The target was a hemerythrin-like domain-containing protein from Pseudomonadota.

Target sequence: MLSYDELHAQNDHITELTNTLRLLLTDRLLCDSHITAELFCRYVDAVKEHLEITDKKLYTQMLTSADQQVTTVANRFMGGSKEIKRIFNDFVKKWCNMKKQQLMVADYEEFARITDGMFDMVLDRIQDEVEHLYPMLRKVRGDDKYAA

Starting nanobody, numbered sequentially along its chain: QVQLVESGGGLVQAGGSLRLSCAVSGRTSDDSVIGWFRQAPGKEREFVATISVRNDFALYADSVKGRFTISRDTAKNMVFLQMNSLKIEDTALYYCAVLPRRFGISFLDSEQYAYWGQGTQVTVSS

Folding the sequences together gives this model.
């Protein structure tokens, strides 16, 4: 069973990568650096892994709940997970070589704009998980009496 | 409350171009998403394109990528859909819609959108 501490650790890791990458991507020379490309690949992997783990371990428990509020929230977050994965797969196809850990940035201004939007989308998702998903999970697990 | 009025629909030959407009009145927030959806007769309403108010981040359905462009004019509170290389299968009633707060969920799902326009008809002839 996936703990809230593990979920928060994943979220903190993704947030740290995001904040660091935003700084690196503000400079075209840093954007082209090998270190930035490696860090971006780690970001992609961390986001995909978080979504895969939550898809496999959280929603099944919630979807069997008799509480319609719980199942509604679970279905909404599953839908969002599917769309984020699709967006990341399309992005990787266009801009990345994950095997070589390289970014293929032919148009820097387009890349910067798209990645900025993706960063916001993921940070918004993380905030929504904390504010809306985890309370429903606590309810299903019986943890909400003393939750913090 | 948000009100939406679409315009720019009409009859166009395959391969042609058309530009749809959506006049948005009322309040939107930085968290809002504005989308274009379409519905052909006998089919379910489908996602076409969205644009985030905060940073103009745009997403497109696979069927329209490379042909359609969504954009905004913030001064006029307008959203546009530029449609190029039109195909017969693009024939549909096109709706503009607003999702007031992106709740970390699928914003490609029309059921999440709170405000809708009346639609504008696009008909593509051979």
């Amino acid at each position: 069973m996936l703990s809230y501490d593990e979920l928060h650790a994943q979220n903190d890791h993704i947030t740290e990568l995001t904040n660091t990458l935003r700084l690196l991507l503000t400079d075209r020379l840093l954007c082209d650096s090998h270190i930035t490309a490696e860090l971006f690949c780690r970001y992609v992997d961390a986001v995909k892994e978080h979504l895969e783990i939550t898809d496999k371990k959280l929603y099944t428990q919630m979807l069997t709940s008799a509480d319609q509020q719980v199942t509604t929230v679970a279905n909404r977050f599953m839908g969002g997970s599917k769309e984020i994965k699709r967006i990341f797969n399309d992005f990787v196809k266009k801009w990345c070589n994950m095997k070589k850990q390289q970014l293929m940035v032919a148009d820097y201004e387009e890349f910067a704009r798209i990645t900025d939007g993706m960063f916001d989308m993921v940070l918004d998702r993380i905030q929504d998980e904390v504010e809306h998903l985890y309370p429903m999970l606590r309810k299903v697990r019986g943890d909400d009496k003393y939750a913090a | 409350q948000v009100q939406l009025v679409e315009s720019g629909g009409g009859l166009v030959q395959a391969g042609g171009s058309l530009r749809l407009s959506c006049a948005v009145s009322g309040r939107t927030s930085d968290d809002s998403v504005i989308g274009w959806f379409r519905q052909a007769p006998g089919k379910e309403r489908e996602f076409v394109a969205t644009i985030s108010v905060r940073n103009d981040f745009a997403l497109y359905a696979d069927s329209v990528k490379g042909r359609f462009t969504i954009s905004r004019d913030t001064a006029k509170n307008m959203v546009f859909l530029q449609m190029n290389s039109l195909k017969i299968e693009d024939t549909a009633l096109y709706y503009c819609a607003v999702l007031p707060r992106r709740f970390g969920i699928s914003f490609l799902d029309s059921e999440q959108y709170a405000y809708w326009g009346q639609g504008t008809q696009v008909t593509v002839s051979s």

All structures and outcomes here were predicted rather than measured, and real binding may differ.

## Step 1: Positions 57 and 106

The binder mutations F57->Y in CDR2 and S106->D in CDR3 were together predicted to be deleterious, so the starting design remained the reference, the best design so far. F57 had rested on target I114, G117 and M118, and S106 against target G79. The mutant could not be placed reliably. A hydroxyl or a charge may have been costly to bury at these sites, but neither mutation was tested alone.

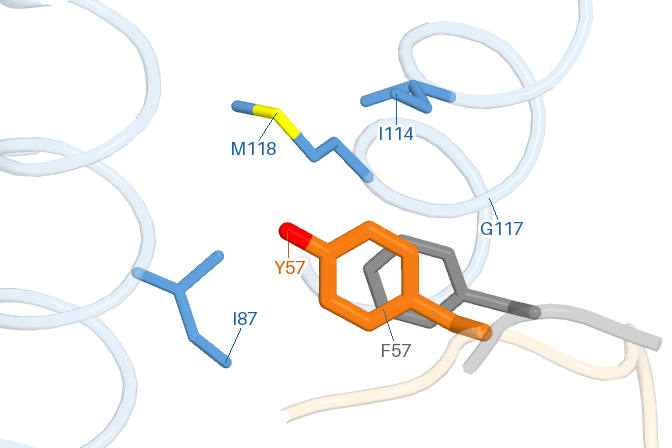
F57->Y, with the old side chain in gray, the new one in orange and target I87, I114, G117 and M118 in blue. Only one of the repeated predictions is pictured each time, with dashes for its possible hydrogen bonds; some don't hold up in repeat predictions, and the text doesn't count them.

## Step 2: Positions 102, 107 and 112

The CDR3 combination R102->L, F107->L and Q112->D scored below the reference and was dropped. R102 had formed a salt bridge with target D124, F107 had leaned on target M121, and Q112 had grazed target R76. With no trustworthy model of the new complex, the loss could not be traced to any one position.

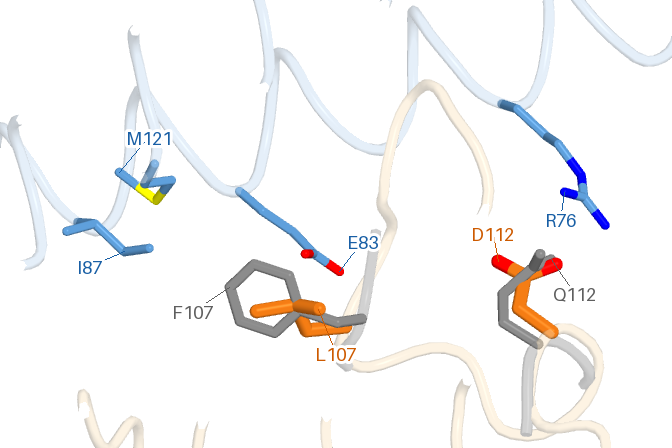
F107->L and Q112->D, with target R76, E83, I87 and M121.

## Step 3: Positions 54, 57 and 108

R54->Q, F57->I and L108->I were jointly expected to hurt, and the reference stood. Glutamine removed the charge that had paired R54 with target D124. The isoleucines put beta-branched side chains where F57 had met target I114, G117 and M118 and where L108 had met target E83. Either charge or shape could have mattered, but the mutant's position on the target was too uncertain to tell.

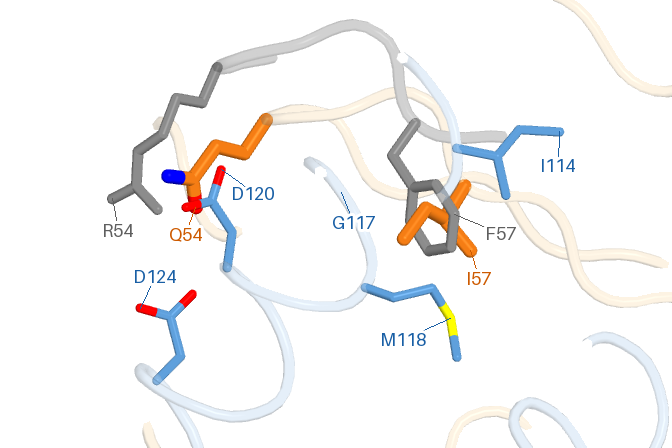
F57->I and R54->Q, with target I114, G117, M118, D120 and D124.

## Step 4: Position 101

R101->K in CDR3 was predicted to be neutral and was not kept. The arginine had made a salt bridge with target D128, whereas the lysine, though also positive, found no lasting partner. That bridge probably contributed little, as is common when water competes for the charged groups.

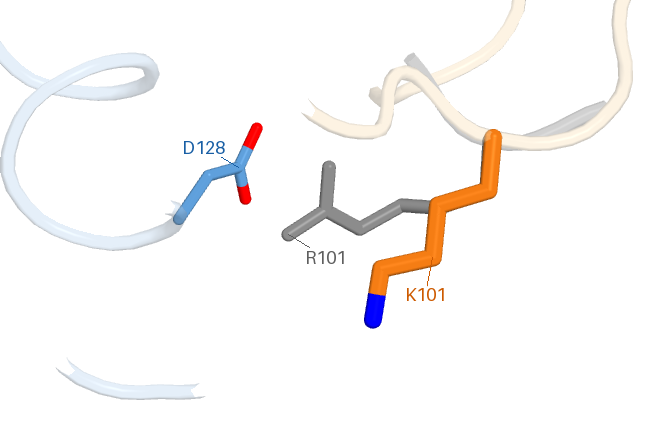
R101->K beside target D128.

## Step 5: Positions 106 and 108

S106->M with L108->F scored far above the reference and replaced it. Serine had touched only target G79, while the longer methionine also reached target R76. F108 kept the leucine's packing against target E83, extended it to R86 and I87, and made a backbone hydrogen bond to E83. Nearby, binder I105 gained contact with target I84, M121 and R125. The larger hydrophobic side chains seemed to seat CDR3 more fully on the helices, although their separate contributions were unknown.

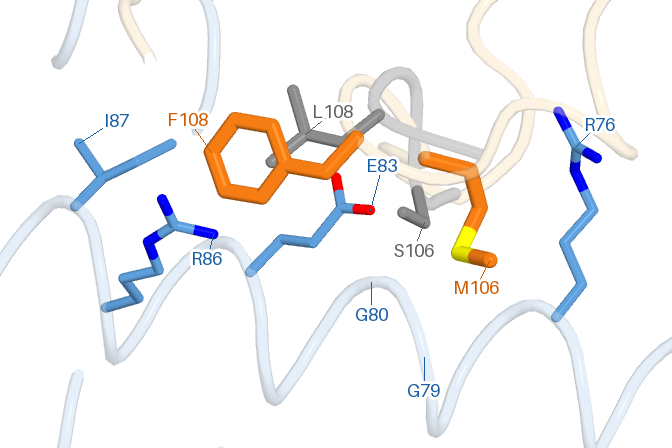
S106->M and L108->F, with target R76, G79, G80, E83, R86 and I87.

## Step 6: Position 59

L59->F in CDR2 was predicted to be strongly harmful and was discarded. The ring kept the leucine's contact with target I87 and added M121, but the binder shifted. Its F103 lost packing on target R76 and F77, and its G104 lost a backbone hydrogen bond to target R125. Binder R54 gained salt bridges to target D116 and D120 while nearing the target's positive R22. Extra bulk at 59 apparently came at the expense of the CDR3 fit.

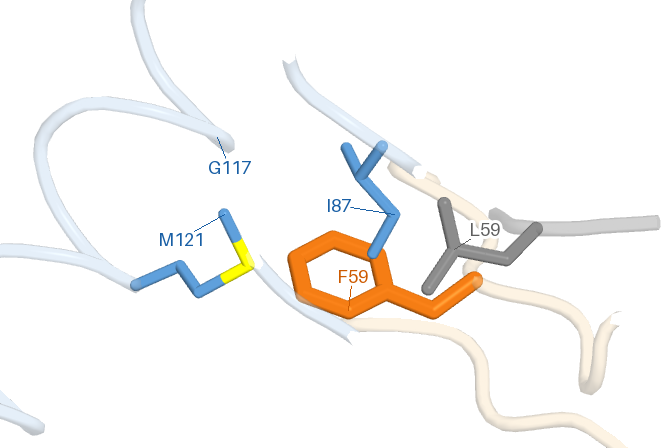
L59->F, with target I87, G117 and M121.

## Step 7: Position 103

F103->L scored far below the reference and was set aside. F103 had lain against target R76, F77 and H132, with a backbone hydrogen bond to R76. The leucine met target Q127 instead as the binder moved, separating binder G104 from target R125 and binder M106 from target G79. In this version of the loop, the smaller side chain seemed unable to hold the same site.

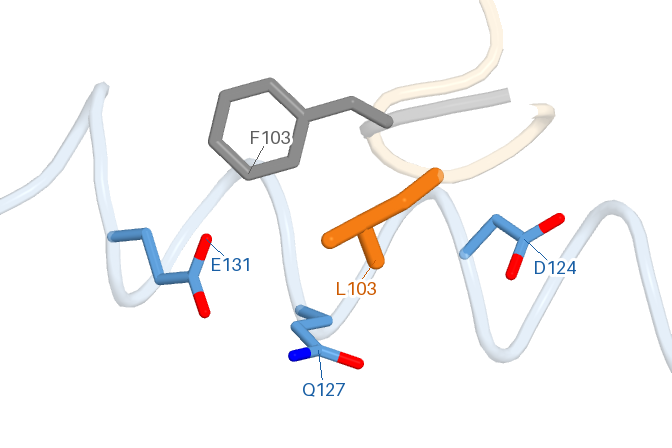
F103->L, with the old binder laid onto the new pose, near target D124, Q127 and E131.

## Step 8: Positions 54 and 103

Pairing R54->K with F103->L was predicted to be strongly deleterious, leaving the reference unchanged. The binder shifted again: L103 only brushed target D128, and G104 lost its backbone hydrogen bonds to target R125 and D128. K54 traded the arginine's salt bridge with target D124 for bridges with D116 and D120, close to the like charge of target R22. These new pairings evidently did not make up for the displaced loop.

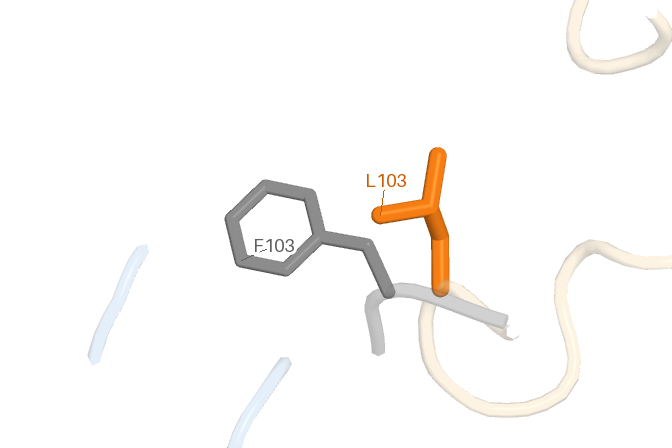
F103->L, with the old binder laid onto the new pose and no target residue close enough to draw.

## Step 9: Position 102

R102->P was predicted to be beneficial and was carried into the new reference. The salt bridge with target D124 disappeared and the proline merely skimmed target D128, yet binder M106 gained packing on target G80. Because proline restricts the backbone, it may have favored a loop shape that suited the target, a benefit that can outweigh a direct contact.

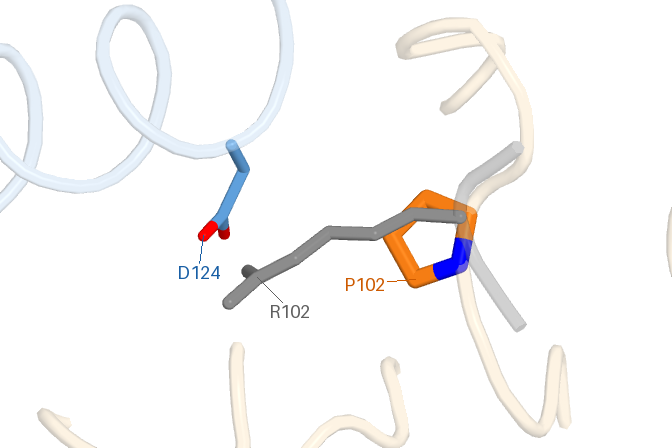
R102->P beside target D124.

## Step 10: Position 112

Q112->S was expected to hurt badly and was rejected. In the reference, Q112 formed a hydrogen bond with target R76, which serine was probably too short to reach. The binder moved, losing the backbone hydrogen bond from F103 to target R76 and the salt bridge from R54 to target D124. A new bridge between binder D109 and target R76 did not compensate.

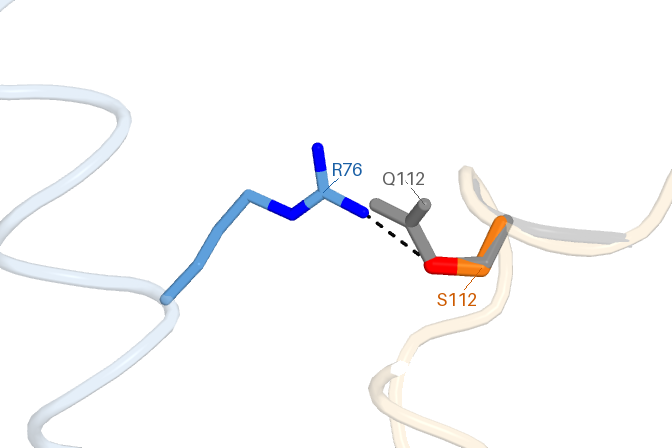
Q112->S near target R76, with the old binder laid onto the new pose.

## Step 11: Positions 103 and 112

Together, F103->Y and Q112->L scored far below the reference and were not kept. Y103 lay against target R76, D128 and H132, but lacked the contact with F77 and the backbone hydrogen bond to R76. L112 still touched target R76, though its nonpolar side chain could not hydrogen bond. The loss of polar contacts to this arginine was a plausible cause, with the share of each mutation unresolved.

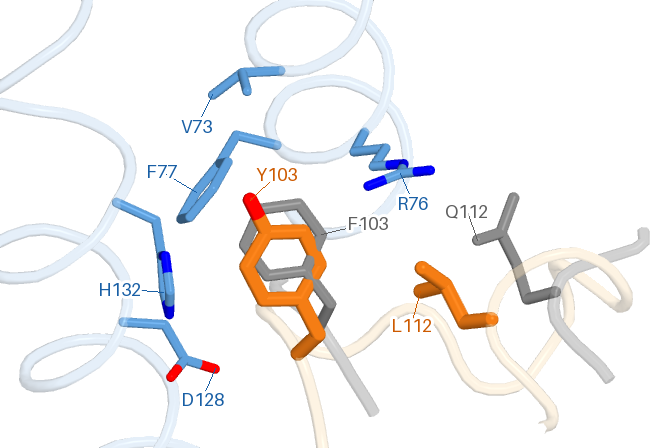
F103->Y and Q112->L, with target V73, R76, F77, D128 and H132.

## Step 12: Positions 54 and 112

R54->K with Q112->S was predicted to be very harmful, and the reference held. K54 paired with target D120 in place of D124. S112 again had no stable contact, and binder F103 again lost its backbone hydrogen bond to target R76. Since Q112->S alone had already caused a large drop, this step said little about the lysine.

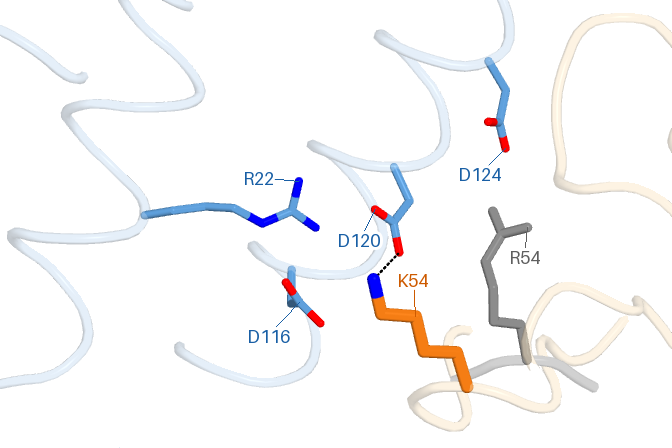
R54->K, with target R22, D116, D120 and D124.

## Step 13: Position 107

F107->V was predicted to be deleterious and was dropped. The backbone hydrogen bond to target E83 survived, but valine did not reach target M121 as the ring had. Binder F103, I105 and M106 also lost contact with target F77, R125 and G80, respectively. The large side chain therefore appeared to support packing along the loop.

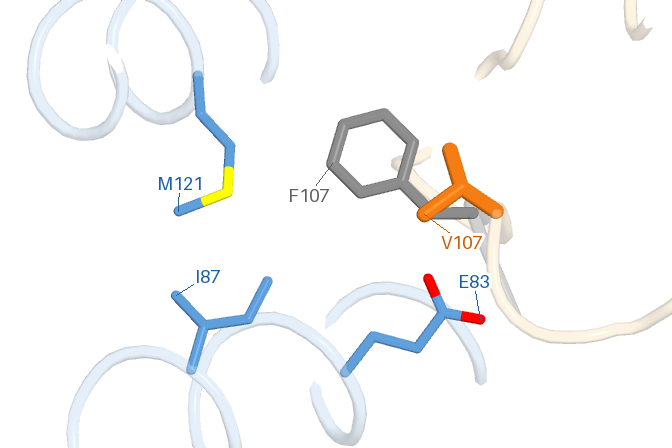
F107->V, with target E83, I87 and M121.

## Step 14: Positions 100, 103 and 105

P100->L, F103->L and I105->V were together predicted to be helpful, and this design became the reference. Neither residue at 100 made a lasting target contact. L103 lacked the backbone hydrogen bond to target R76, but this time stayed against R76, F77 and H132 and also met D128. V105 retained target I84 and M121 while giving up R125.

F103->L had been very harmful in step 7, so its effect seemed to depend on its neighbors. The loop now had proline at 102 instead of 100 and a smaller residue at 105, any of which might have let the leucine fit. No single mutation could be credited with the gain.

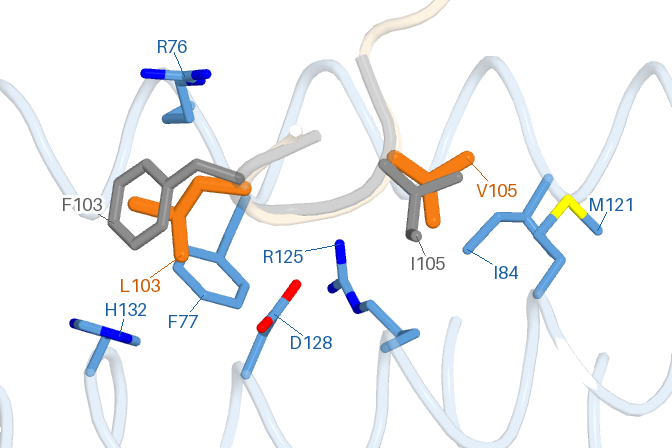
F103->L and I105->V, with target R76, F77, I84, M121, R125, D128 and H132.

## Step 15: Positions 102 and 105

P102->H with the reversion V105->I scored below the reference and was discarded. H102 settled against target D124, I105 regained target R125, and binder R101 gained a hydrogen bond to target H132. However, binder M106 lost target G80 and binder F107 lost target M121. Removing the proline or enlarging residue 105 may have disturbed packing worth more than the new contacts.

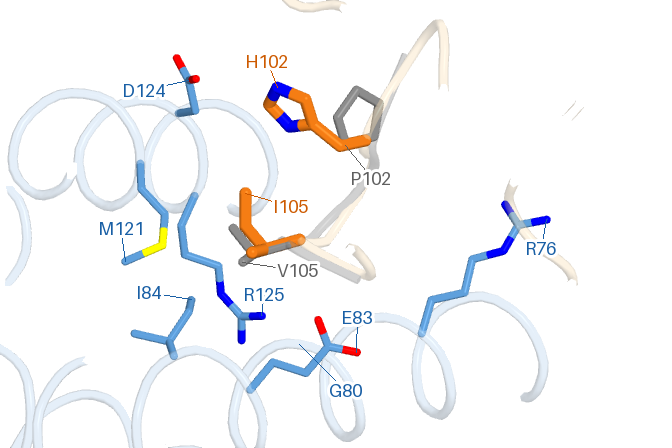
V105->I and P102->H, with target G80, I84, M121, D124 and R125 among the residues drawn.

## Step 16: Position 57

F57->G was expected to hurt severely and was not adopted. In the reference, the ring covered target I114, G117, M118 and M121, and without it no dependable binding arrangement emerged. A helix glycine such as target G117 leaves a hollow for a partner's side chain, and glycine at 57 presumably left this nonpolar hollow empty.

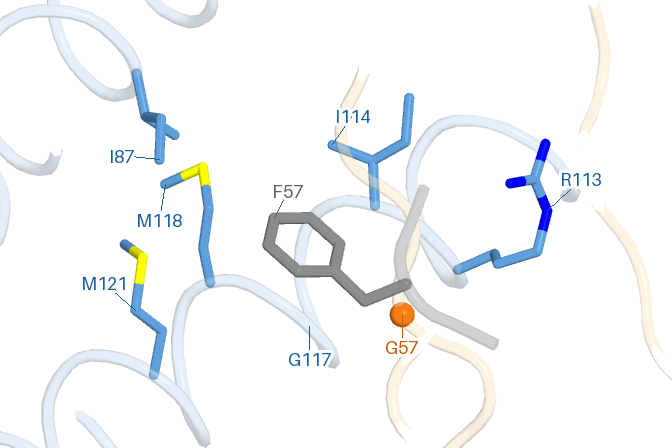
F57->G, with target I87, R113, I114, G117, M118 and M121.

## Step 17: Position 101

R101->Q was predicted to be harmless but brought no gain, so the reference kept its arginine. Neither side chain held a steady contact with the target. Together with the lysine in step 4, this suggested that the interface depended little on either the arginine or its charge.

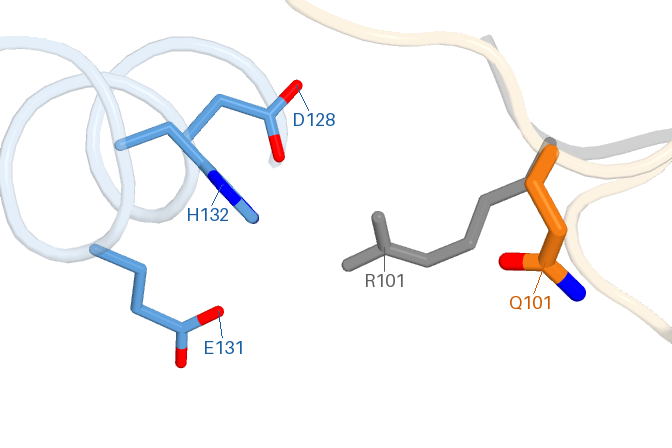
R101->Q, with target D128, E131 and H132.

## Step 18: Position 57

F57->L scored about level with the reference, which was retained. Leucine touched target G117 and M121 but not I114 or M118, while binder N55 gained contact with target G117. An aromatic ring thus seemed unnecessary here, provided a suitably shaped hydrophobic side chain covered part of the patch.

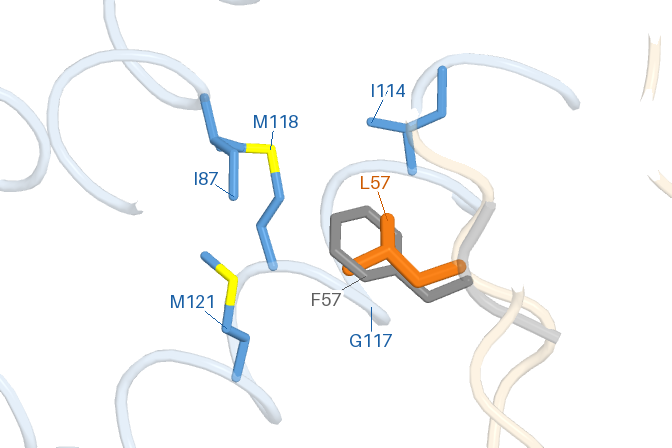
F57->L, with target I87, I114, G117, M118 and M121.

## The resulting design

The best design came from step 14 and scored far above the start, with a confidently predicted interface. It carried P100->L, R102->P, F103->L, I105->V, S106->M and L108->F, all in CDR3.

Final sequence: QVQLVESGGGLVQAGGSLRLSCAVSGRTSDDSVIGWFRQAPGKEREFVATISVRNDFALYADSVKGRFTISRDTAKNMVFLQMNSLKIEDTALYYCAVLLRPLGVMFFDSEQYAYWGQGTQVTVSS

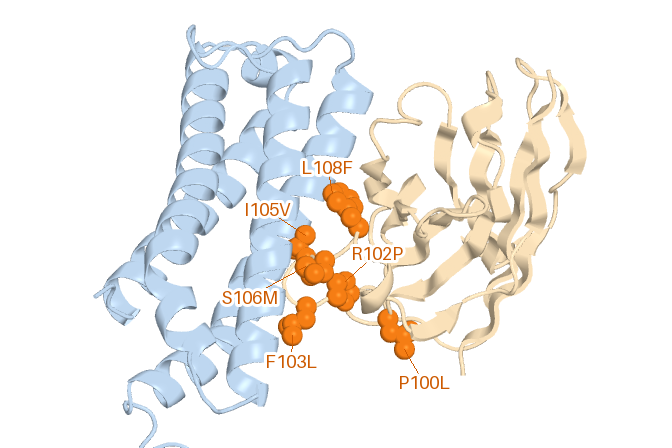
The whole final complex, with the target in pale blue, the binder in pale orange and the side chains that differ from the start as orange spheres.

## What the predictions favored

The predictions favored a hydrophobic CDR3 lying across the target's helices. Binder L103 sat against target R76, F77 and H132, and binder V105 against target I84 and M121. Large side chains suited the next stretch, with M106 over target G79 and G80, F107 on target M121, and F108 on target E83 and I87. Proline at 102 was preferred to a salt-bridging arginine, probably for loop shape, while 101 tolerated lysine or glutamine. In CDR2, phenylalanine or leucine at 57 suited the patch around target G117.

Polar contacts framed this packing. Binder Q112 hydrogen bonded to target R76, and backbone hydrogen bonds joined G104 to target R125 and D128, and F107 and F108 to target E83. Binder R54 paired with target D120 and D124, although its contribution was never isolated.

The predictions disfavored removing the side chain at 57, enlarging 59 to phenylalanine, shrinking 107 to valine and giving up glutamine at 112. They accepted leucine at 103 only alongside other loop mutations, so that position appeared best chosen together with its neighbors.